Biochemist: How does an antibody grip a site that mixes greasy leucine and proline side chains with charges of both signs, mostly on loops? The target is Dscam2, a Down syndrome cell adhesion molecule-like protein from entelegyne spiders.

Target: MLLRGPKFTLEPPPKVQFSNSSGTAIPCAADGRPTPVITWMKNEGQVIQDILGLRHVRHDGSLVFSPFSPDEYRADIHAATYRCIATNSVGAIASRDINVRASK

Starting Fv: VH: QITLKESGPTLVKPTQTLTLTCTVSGFSFSSREVNWIRQPPGKALEWLGVIYFDDYTEYNAAFMSRLTITKDNSKNQVVLTMNNMDPVDTATYYCARFRALSDSSALDYWGQGTLVTVSS VL: DIQMTQSPSSLSASVGDRVTITCKASQDIYNKLAWYQQKPGKAPKLLIYDAKKLHTGVPDRFSGSGYGTDFTFTISSLQPEDIATYFCQQLLNLPLTFGQGTKLEIK

Modelled complex:
């Protein structure tokens, strides 16, 4: 059986901007053998936890920011730097820094 | 004010396909995620799936072979389609959505529910 | 999938009694737990989120506690209008999963 470390097939862009009314989904995907698992963290190494209806990670590996009302804005979520991590039994790779900014 | 309302048939025969519609209204939230949840008589609630604002869907693995959730934003409607209905699928079907509350979430907005009976 | 085990399945109490219902998660869900009230023929109504925070408009006699896997819901002084089934629910991961419910009756 041939094993292969992760390689991004869809690496997120370095900047993502979106409006509170639109939301956004930031794709991240990788291939490898075994198929890598996608996780997300803030640039300081904090693994993110889902807040369903605001920010979550989908099964396809995308980091999703739901549309939100202005009073739901949070700088620690909507004005932060993120990184996508792809991991399998062979190794782990990290994406570039993704600077996320939501407008209110 | 956000409201959700389920509509569709109340009686379905075994093997038929169920189609339910959730109509969503509200000022700023009509495009948010909508969940489908059912409750068999006298039993626990079962989450069926969710459709996101961008039409991505996620399904409970137990039902995913028979479920499709779609959205028509022009009509503020979310449609549940469930194939090959069986008497065990008799339940009240709800649509519901998340409200982010602090660092957590809850299903705060529920429709009134619609009872679907599956029998010959 | 995260399993939610709720107890008791039913319970009978008098007006004014303190009522306690427990919920156990099969894995750590932190504080990602909600409690709902469901009256016959009605949709569930959110009572408590984040394990212990009261939703707007919910009377103070309702409370919740716990973190991790073990959670408790309390009605400090049971009222006649509290006849309902009560459910816990985890909101950490999809699929969303619910406790089996506790049917509360007045003696």
């Amino acid at each position: 059986m041939l094993l292969r470390g992760p390689k991004f097939t869809l690496e997120p862009p370095p900047k993502v901007q979106f409006s509170n009314s639109s939301g956004t989904a930031i794709p991240c995907a990788a291939d490898g053998r075994p198929t890598p698992v996608i996780t997300w963290m803030k640039n300081e190494g904090q693994v993110i936890q889902d807040i369903l209806g605001l920010r979550h990670v989908r099964h396809d590996g995308s980091l999703v920011f739901s549309p939100f009302s202005p009073d739901e804005y949070r700088a620690d979520i909507h004005a932060a730097t993120y990184r996508c991590i792809a991991t399998n039994s062979v190794g782990a790779i990290a994406s570039r820094d993704i600077n996320v900014r939501a407008s209110k | 004010q956000i409201t959700l309302k389920e509509s569709g048939p109340t009686l379905v025969k075994p093997t038929q396909t169920l189609t339910l519609t959730c109509t969503v209204s509200g000022f700023s939230f009509s495009s948010r995620e909508v969940n489908w949840i059912r409750q068999p008589p006298g039993k626990a609630l079962e989450w069926l799936g969710v459709i996101y604002f961008d039409d991505y869907t996620e399904y409970n693995a137990a039902f995913m072979s028979r479920l499709t959730i779609t959205k028509d934003n022009s009509k503020n409607q979310v449609v549940l389609t469930m194939n090959n209905m069986d008497p065990v699928d008799t339940a009240t079907y709800y649509c519901a959505r998340f409200r982010a509350l602090s660092d957590s979430s809850a299903l705060d907005y529920w429709g009134q529910g619609t009872l679907v009976t599956v029998s010959s | 999938d995260i399993q939610m085990t709720q107890s008791p399945s039913s319970l009978s109490a008098s007006v004014g009694d303190r009522v306690t219902i427990t919920c156990k998660a099969s894995q750590d869900i932190y504080n990602k737990l909600a409690w709902y009230q469901q009256k016959p023929g009605k949709a569930p109504k959110l009572l408590i989120y984040d394990a212990k925070k009261l939703h707007t408009g919910v009377p103070d006699r309702f409370s919740g506690s716990g973190y991790g896997t073990d959670f408790t819901f309390t009605i400090s002084s049971l009222q006649p209008e509290d006849i309902a089934t009560y459910f816990c629910q985890q909101l950490l991961n999809l699929p969303l999963t619910f406790g089996q419910g506790t049917k509360l009756e007045i003696k």

Structural biologist: It needs nonpolar contact alongside matched charges. Every structure and effect here is computed by modelling and comparing interfaces, not measured. Numbering runs sequentially along each chain, and residues without a VH or VL label are the target's. Initially, VH Phe53 lies against Val64 and Pro67, VH Tyr52 meets His56, and VH Phe98 and Ser105 touch Leu52. Salt bridges join VH Arg32 to Glu72, VH Asp54 to Arg58, and VH Asp103 to Arg74.

Biochemist: Do VH E58Q and S105G tighten or loosen the modelled complex?

Structural biologist: They loosen it. VH Gln58 gives up the glutamate's hydrogen bonds to His59 and only grazes Asp50, while VH Gly105 lacks the hydroxyl that bonded to Leu52's backbone. The pose shifts too. The starting design remains the incumbent, our best so far.

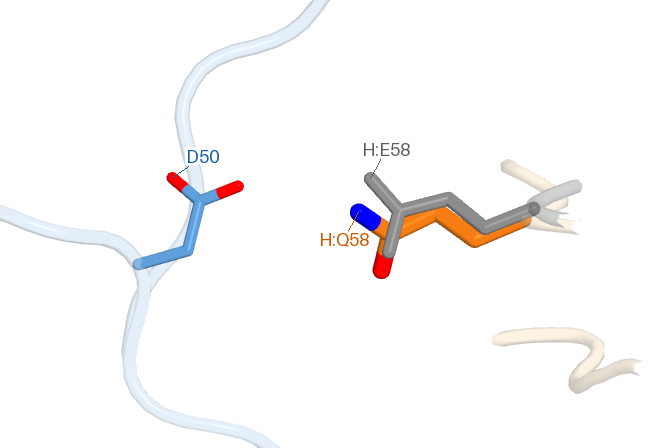
VH E58Q near target Asp50, with the old binder laid onto the new pose, the old side chain gray, the new orange and the target blue. Only one of the repeated predictions is pictured each time, with dashes for its possible hydrogen bonds; the text counts only contacts that most of the models share.

Biochemist: Would VH S31L, R32A and S105P be a gain or a loss?

Structural biologist: A large predicted loss, with no reliable pose. Alanine cannot keep VH Arg32's salt bridge to Glu72, and proline removes the VH Ser105 hydroxyl while constraining the loop. Either could be responsible.

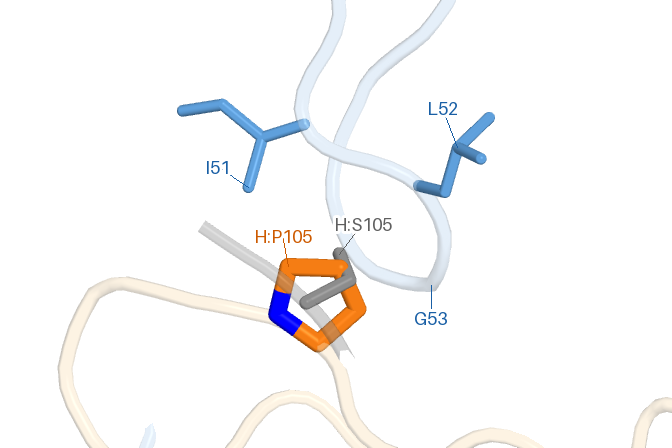
VH S105P beside target Ile51, Leu52 and Gly53.

Biochemist: Are VH F29L, Y52W and R99K enhancing, neutral or detrimental?

Structural biologist: Enhancing, by prediction, and this mutant becomes the incumbent. VH Trp52 rests on His56 without tyrosine's hydrogen bond, VH Leu29 leaves Ser69, and VH Lys99 just reaches Glu72. VH Phe53 trades Gly23 and Thr24 for Phe65. The broader indole may suit His56, but no mutation can take sole credit.

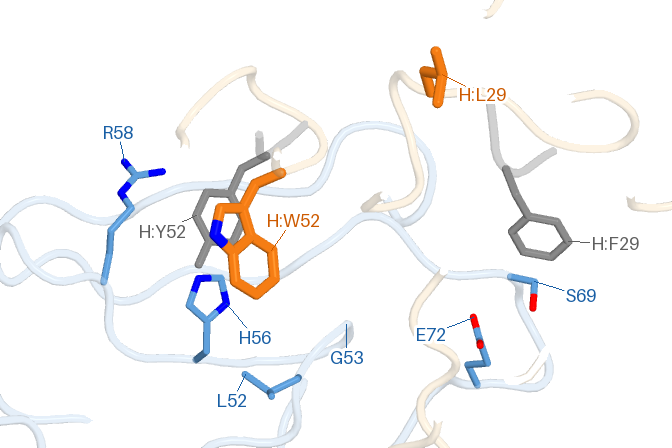
VH Y52W and F29L with target Leu52, His56 and Ser69.

Biochemist: Do VH S31T, K99A and S105D make the complex tighter or looser?

Structural biologist: Much looser in the model, which cannot place it confidently. Beforehand, VH Ser31 touches Pro67 and VH Ser105 bonds to Leu52's backbone. Aspartate would bring charge beside that leucine without serine's donor, while alanine removes a positive charge near Glu72.

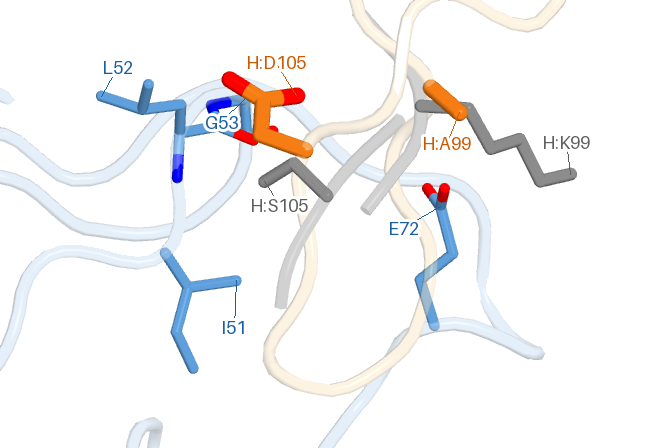
VH S105D and K99A laid onto the earlier pose, with target Leu52 and Glu72.

Biochemist: Is VH W52Y with K99G a gain or a loss?

Structural biologist: A heavy computed loss, leaving the pose uncertain. Tyrosine already fits against His56 in the starting design, so I suspect the glycine, which removes the lysine near Glu72 and may make CDR-H3 too flexible.

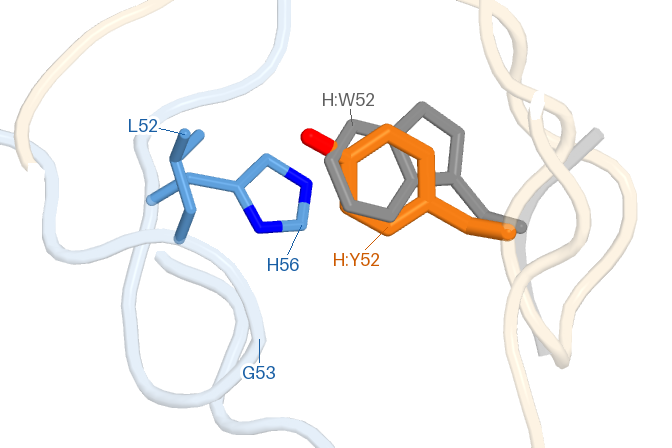
VH W52Y beside target Leu52, Gly53 and His56.

Biochemist: How would you classify VH S31K with S102G?

Structural biologist: As enhancing predicted affinity, so both carry forward. The longer VH Lys31 keeps Pro67 and also reaches Ser21. VH Gly102 retains the hydrogen bond to Arg74, which uses the binder's backbone and needs no side chain. However, VH Arg32 loses its bond to Pro67 and VH Asp103 its bridge to Arg74, so contacts only partly explain the improvement.

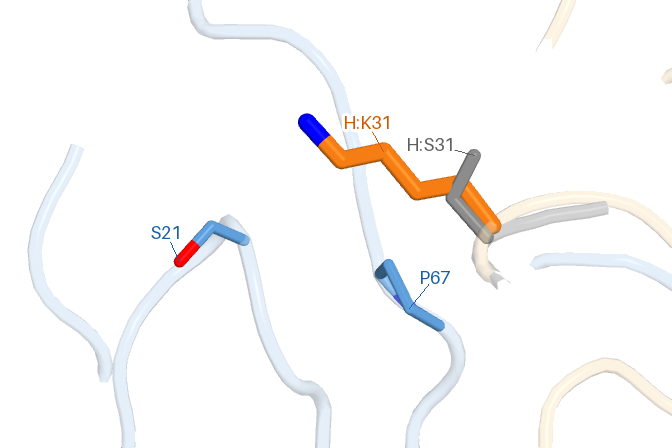
VH S31K with target Ser21 and Pro67.

Biochemist: Does VH E33A, with VL N31S and N93S, tighten or loosen things?

Structural biologist: The modelled complex tightens, giving a new incumbent. VH Ala33 forfeits a hydrogen bond to Ser66, and neither VL position steadily touches the target before or after. Elsewhere, VH Asp103 regains Arg74 and VL Lys32 bonds to Asp50's backbone, so the benefit may be indirect.

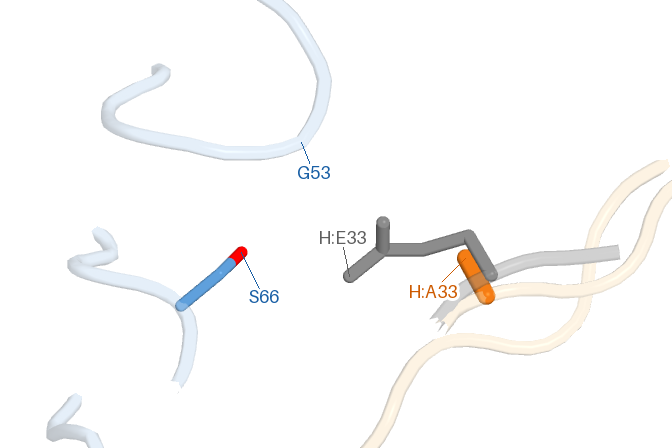
VH E33A near target Gly53 and Ser66.

Biochemist: Would binding gain or lose from VH W52E, Y56D and S105P?

Structural biologist: It is expected to lose greatly, and no dependable pose emerges. Acids replace two aromatics, VH Trp52 on Leu52 and His56, and VH Tyr56 on Arg58. Any attraction to that arginine apparently cannot offset losing both rings and the VH Ser105 hydroxyl.

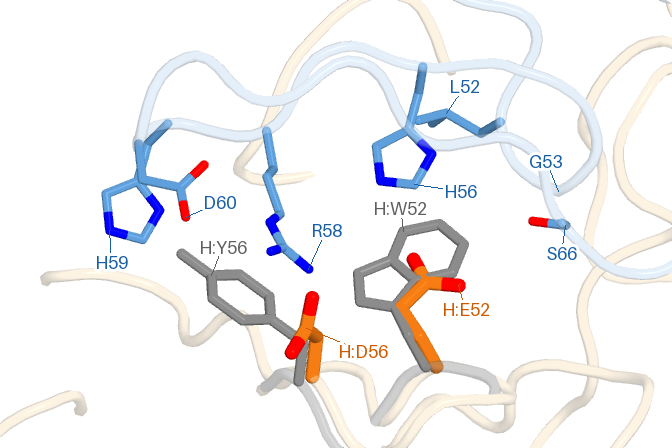
VH W52E and Y56D laid onto the earlier pose, with target Leu52, His56 and Arg58.

Biochemist: Where do you class VH F53Y and Y56S with VL K32A?

Structural biologist: As detrimental in the prediction. VH Tyr53 adds hydrogen bonds to the Thr24 and Phe65 backbones, and VH Lys99 gains a salt bridge to Asp71. But VH Ser56 hardly reaches Arg58, VL Ala32 loses Gln49 and Asp50, and VH Trp52 leaves Leu52. New polar bonds need not repay lost packing.

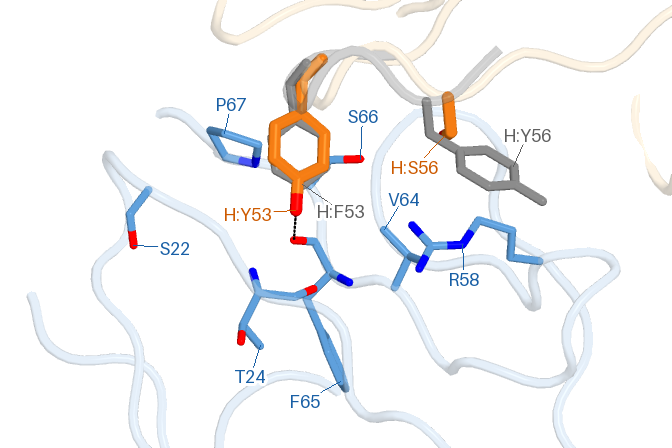
VH F53Y and Y56S with target Thr24, Arg58, Phe65 and Pro67.

Biochemist: Tighter or looser with VH W52Y, F98H and K99G?

Structural biologist: Far looser, as computed, with no trustworthy pose. VH Trp52 and Phe98 both cover Leu52 in the incumbent, and smaller or more polar rings probably cover it less well. Glycine also cannot make the salt bridge VH Lys99 now forms with Glu72.

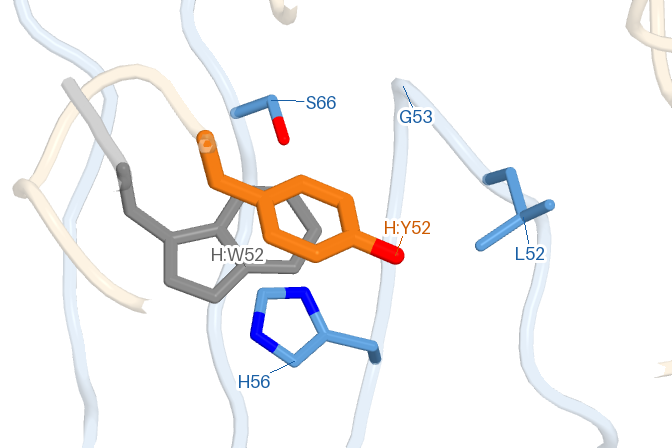
VH W52Y with target Leu52, His56 and Ser66.

Biochemist: Are VL L91K and L92Y a gain or a loss?

Structural biologist: A large predicted loss, and the docking becomes uncertain. Both leucines only brush target Leu52, so direct contacts explain little. A charge and a bulky ring might disturb the neighbouring loops.

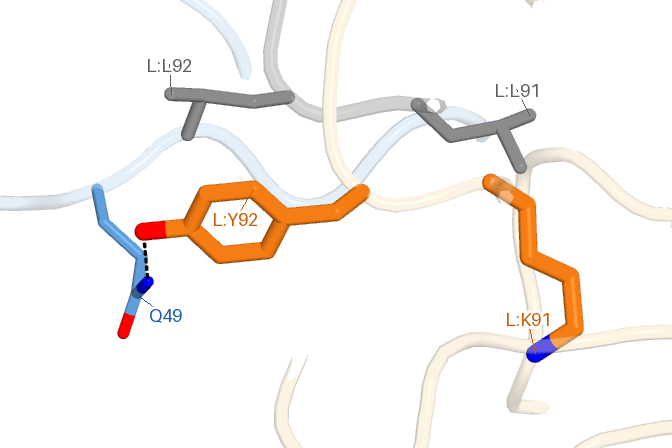
VL L92Y and L91K with target Gln49.

Biochemist: How do VH S30R, S104T and S105N rate?

Structural biologist: Strongly detrimental in the model, with no settled pose. VH Ser30 and Ser104 merely skim Pro67 and Ile51, respectively, whereas VH Ser105 both nestles against Leu52 and bonds to it. Asparagine may be too large there, though the other mutations could contribute.

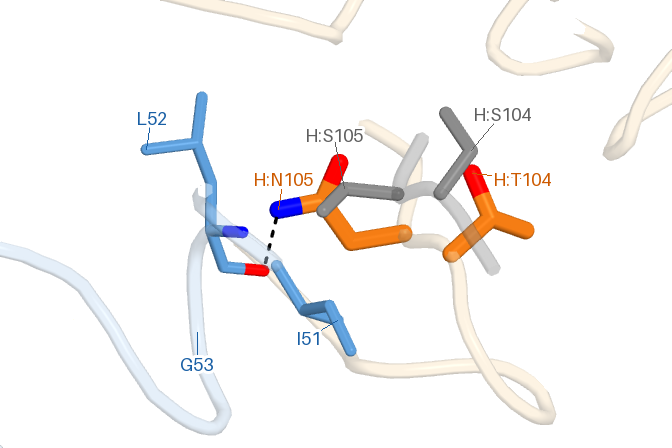
VH S105N and S104T beside target Ile51, Leu52 and Gly53.

Biochemist: Do VH W52L, F53L and D103T tighten or loosen the complex?

Structural biologist: They are predicted to loosen it greatly, leaving no credible pose. Leucines stay greasy but lack the flat faces that meet His56 and the stretch from Val64 to Pro67. Threonine also lacks the charge that pairs with Arg74, so both shape and charge may matter.

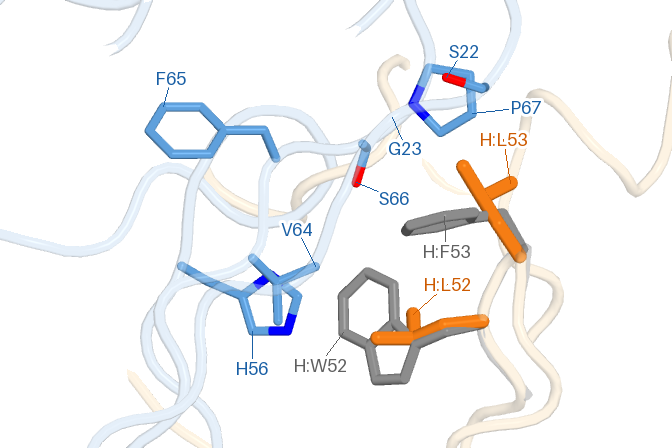
VH F53L and W52L laid onto the earlier pose, with target His56, Val64 and Pro67.

Biochemist: Gain or loss for VH K99R, G102Q and S104K?

Structural biologist: A large computed loss. None of the new residues holds a steady contact, so VH position 99 loses its bridge to Glu72 and VH position 102 its backbone bond to Arg74. Arginine preserves the charge, but the added bulk may reshape CDR-H3.

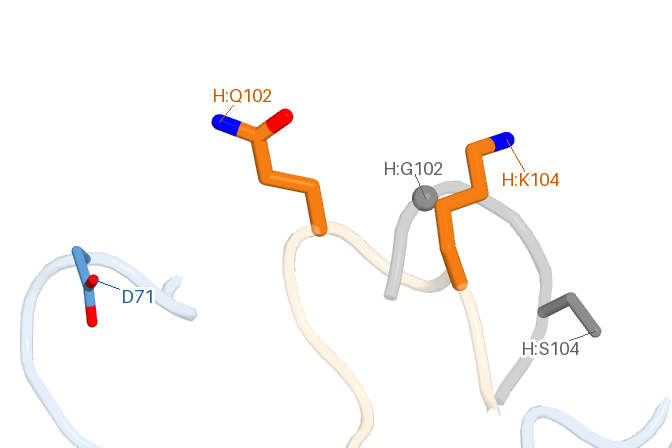
VH G102Q and S104K near target Asp71, with the old binder laid onto the new pose.

Biochemist: Is VH W52H with K99V enhancing, neutral or detrimental?

Structural biologist: Detrimental to modelled affinity. VH His52 keeps His56 but no longer spans to Leu52, and VH Val99 cannot form the salt bridge to Glu72. VH Lys31 also slips off Ser21.

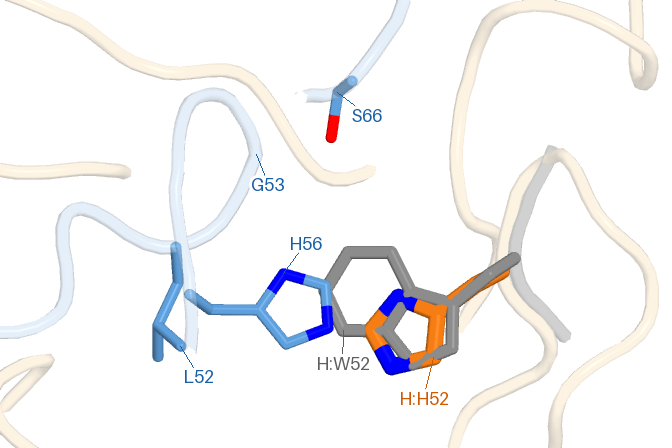
VH W52H with target Leu52, Gly53 and His56.

Biochemist: Do VH K31I, Y56D and A100Q give a tighter or looser complex?

Structural biologist: A much looser one, by prediction. VH Ile31 keeps Pro67 but loses Ser21, while VH Asp56 still touches Arg58 and VH Gln100 still touches Leu54. These modest contact changes don't explain so large a drop.

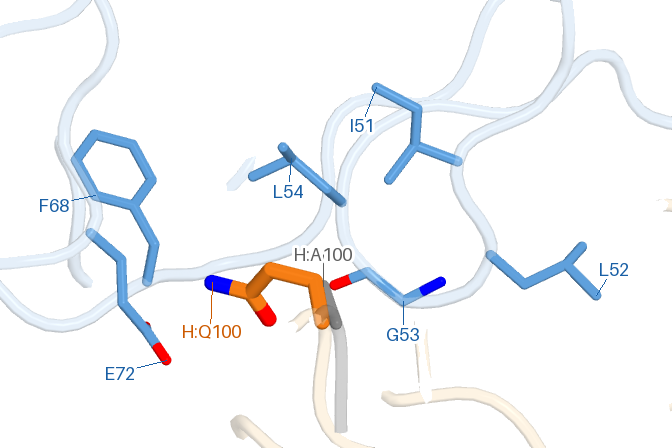
VH A100Q with target Leu54, Phe68 and Glu72.

Biochemist: Which design comes out best, and what does this target want?

Structural biologist: The incumbent carrying VH F29L, S31K, E33A, Y52W, R99K and S102G with VL N31S and N93S. Its predicted interface is confident and far better than the starting one.

Final Fv: VH: QITLKESGPTLVKPTQTLTLTCTVSGFSLSKRAVNWIRQPPGKALEWLGVIWFDDYTEYNAAFMSRLTITKDNSKNQVVLTMNNMDPVDTATYYCARFKALGDSSALDYWGQGTLVTVSS VL: DIQMTQSPSSLSASVGDRVTITCKASQDIYSKLAWYQQKPGKAPKLLIYDAKKLHTGVPDRFSGSGYGTDFTFTISSLQPEDIATYFCQQLLSLPLTFGQGTKLEIK

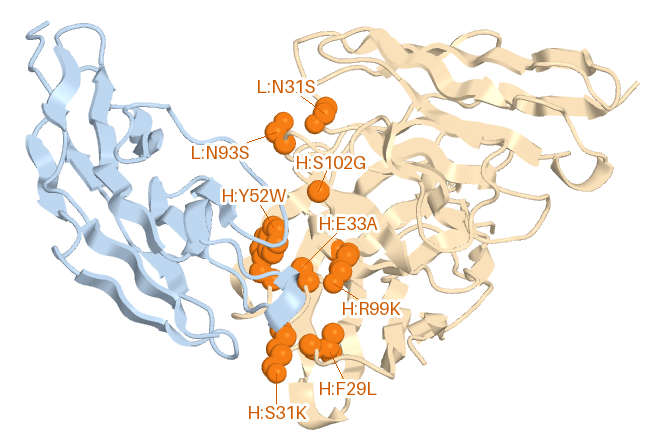
The whole final complex, with the target pale blue, the binder pale orange and side chains that differ from the start as orange spheres.

Structural biologist: The predictions favor an aromatic core: VH Trp52 spanning Leu52 and His56, VH Phe53 along Val64 to Pro67, VH Tyr56 on Arg58, and VH Phe98 on Leu52. Around it they favor complementary charges, with VH Arg32 and Lys99 at Glu72, VH Asp54 at Arg58, and VH Asp103 at Arg74. Long side chains extend the rim, VH Lys31 to Ser21 and VL Lys32 to Gln49 and Asp50.

In CDR-H3 they favor small residues: VH Ala100 on Leu54, VH Gly102 at Arg74, and VH Ser105 bonding to Leu52's backbone. Because the mutations come in groups, these preferences are inferences. Still, the predictions argue against shrinking the aromatics, removing the positive charge at VH position 99, replacing VH Ser105, or crowding CDR-H3 and CDR-L3 with bulk and new charges.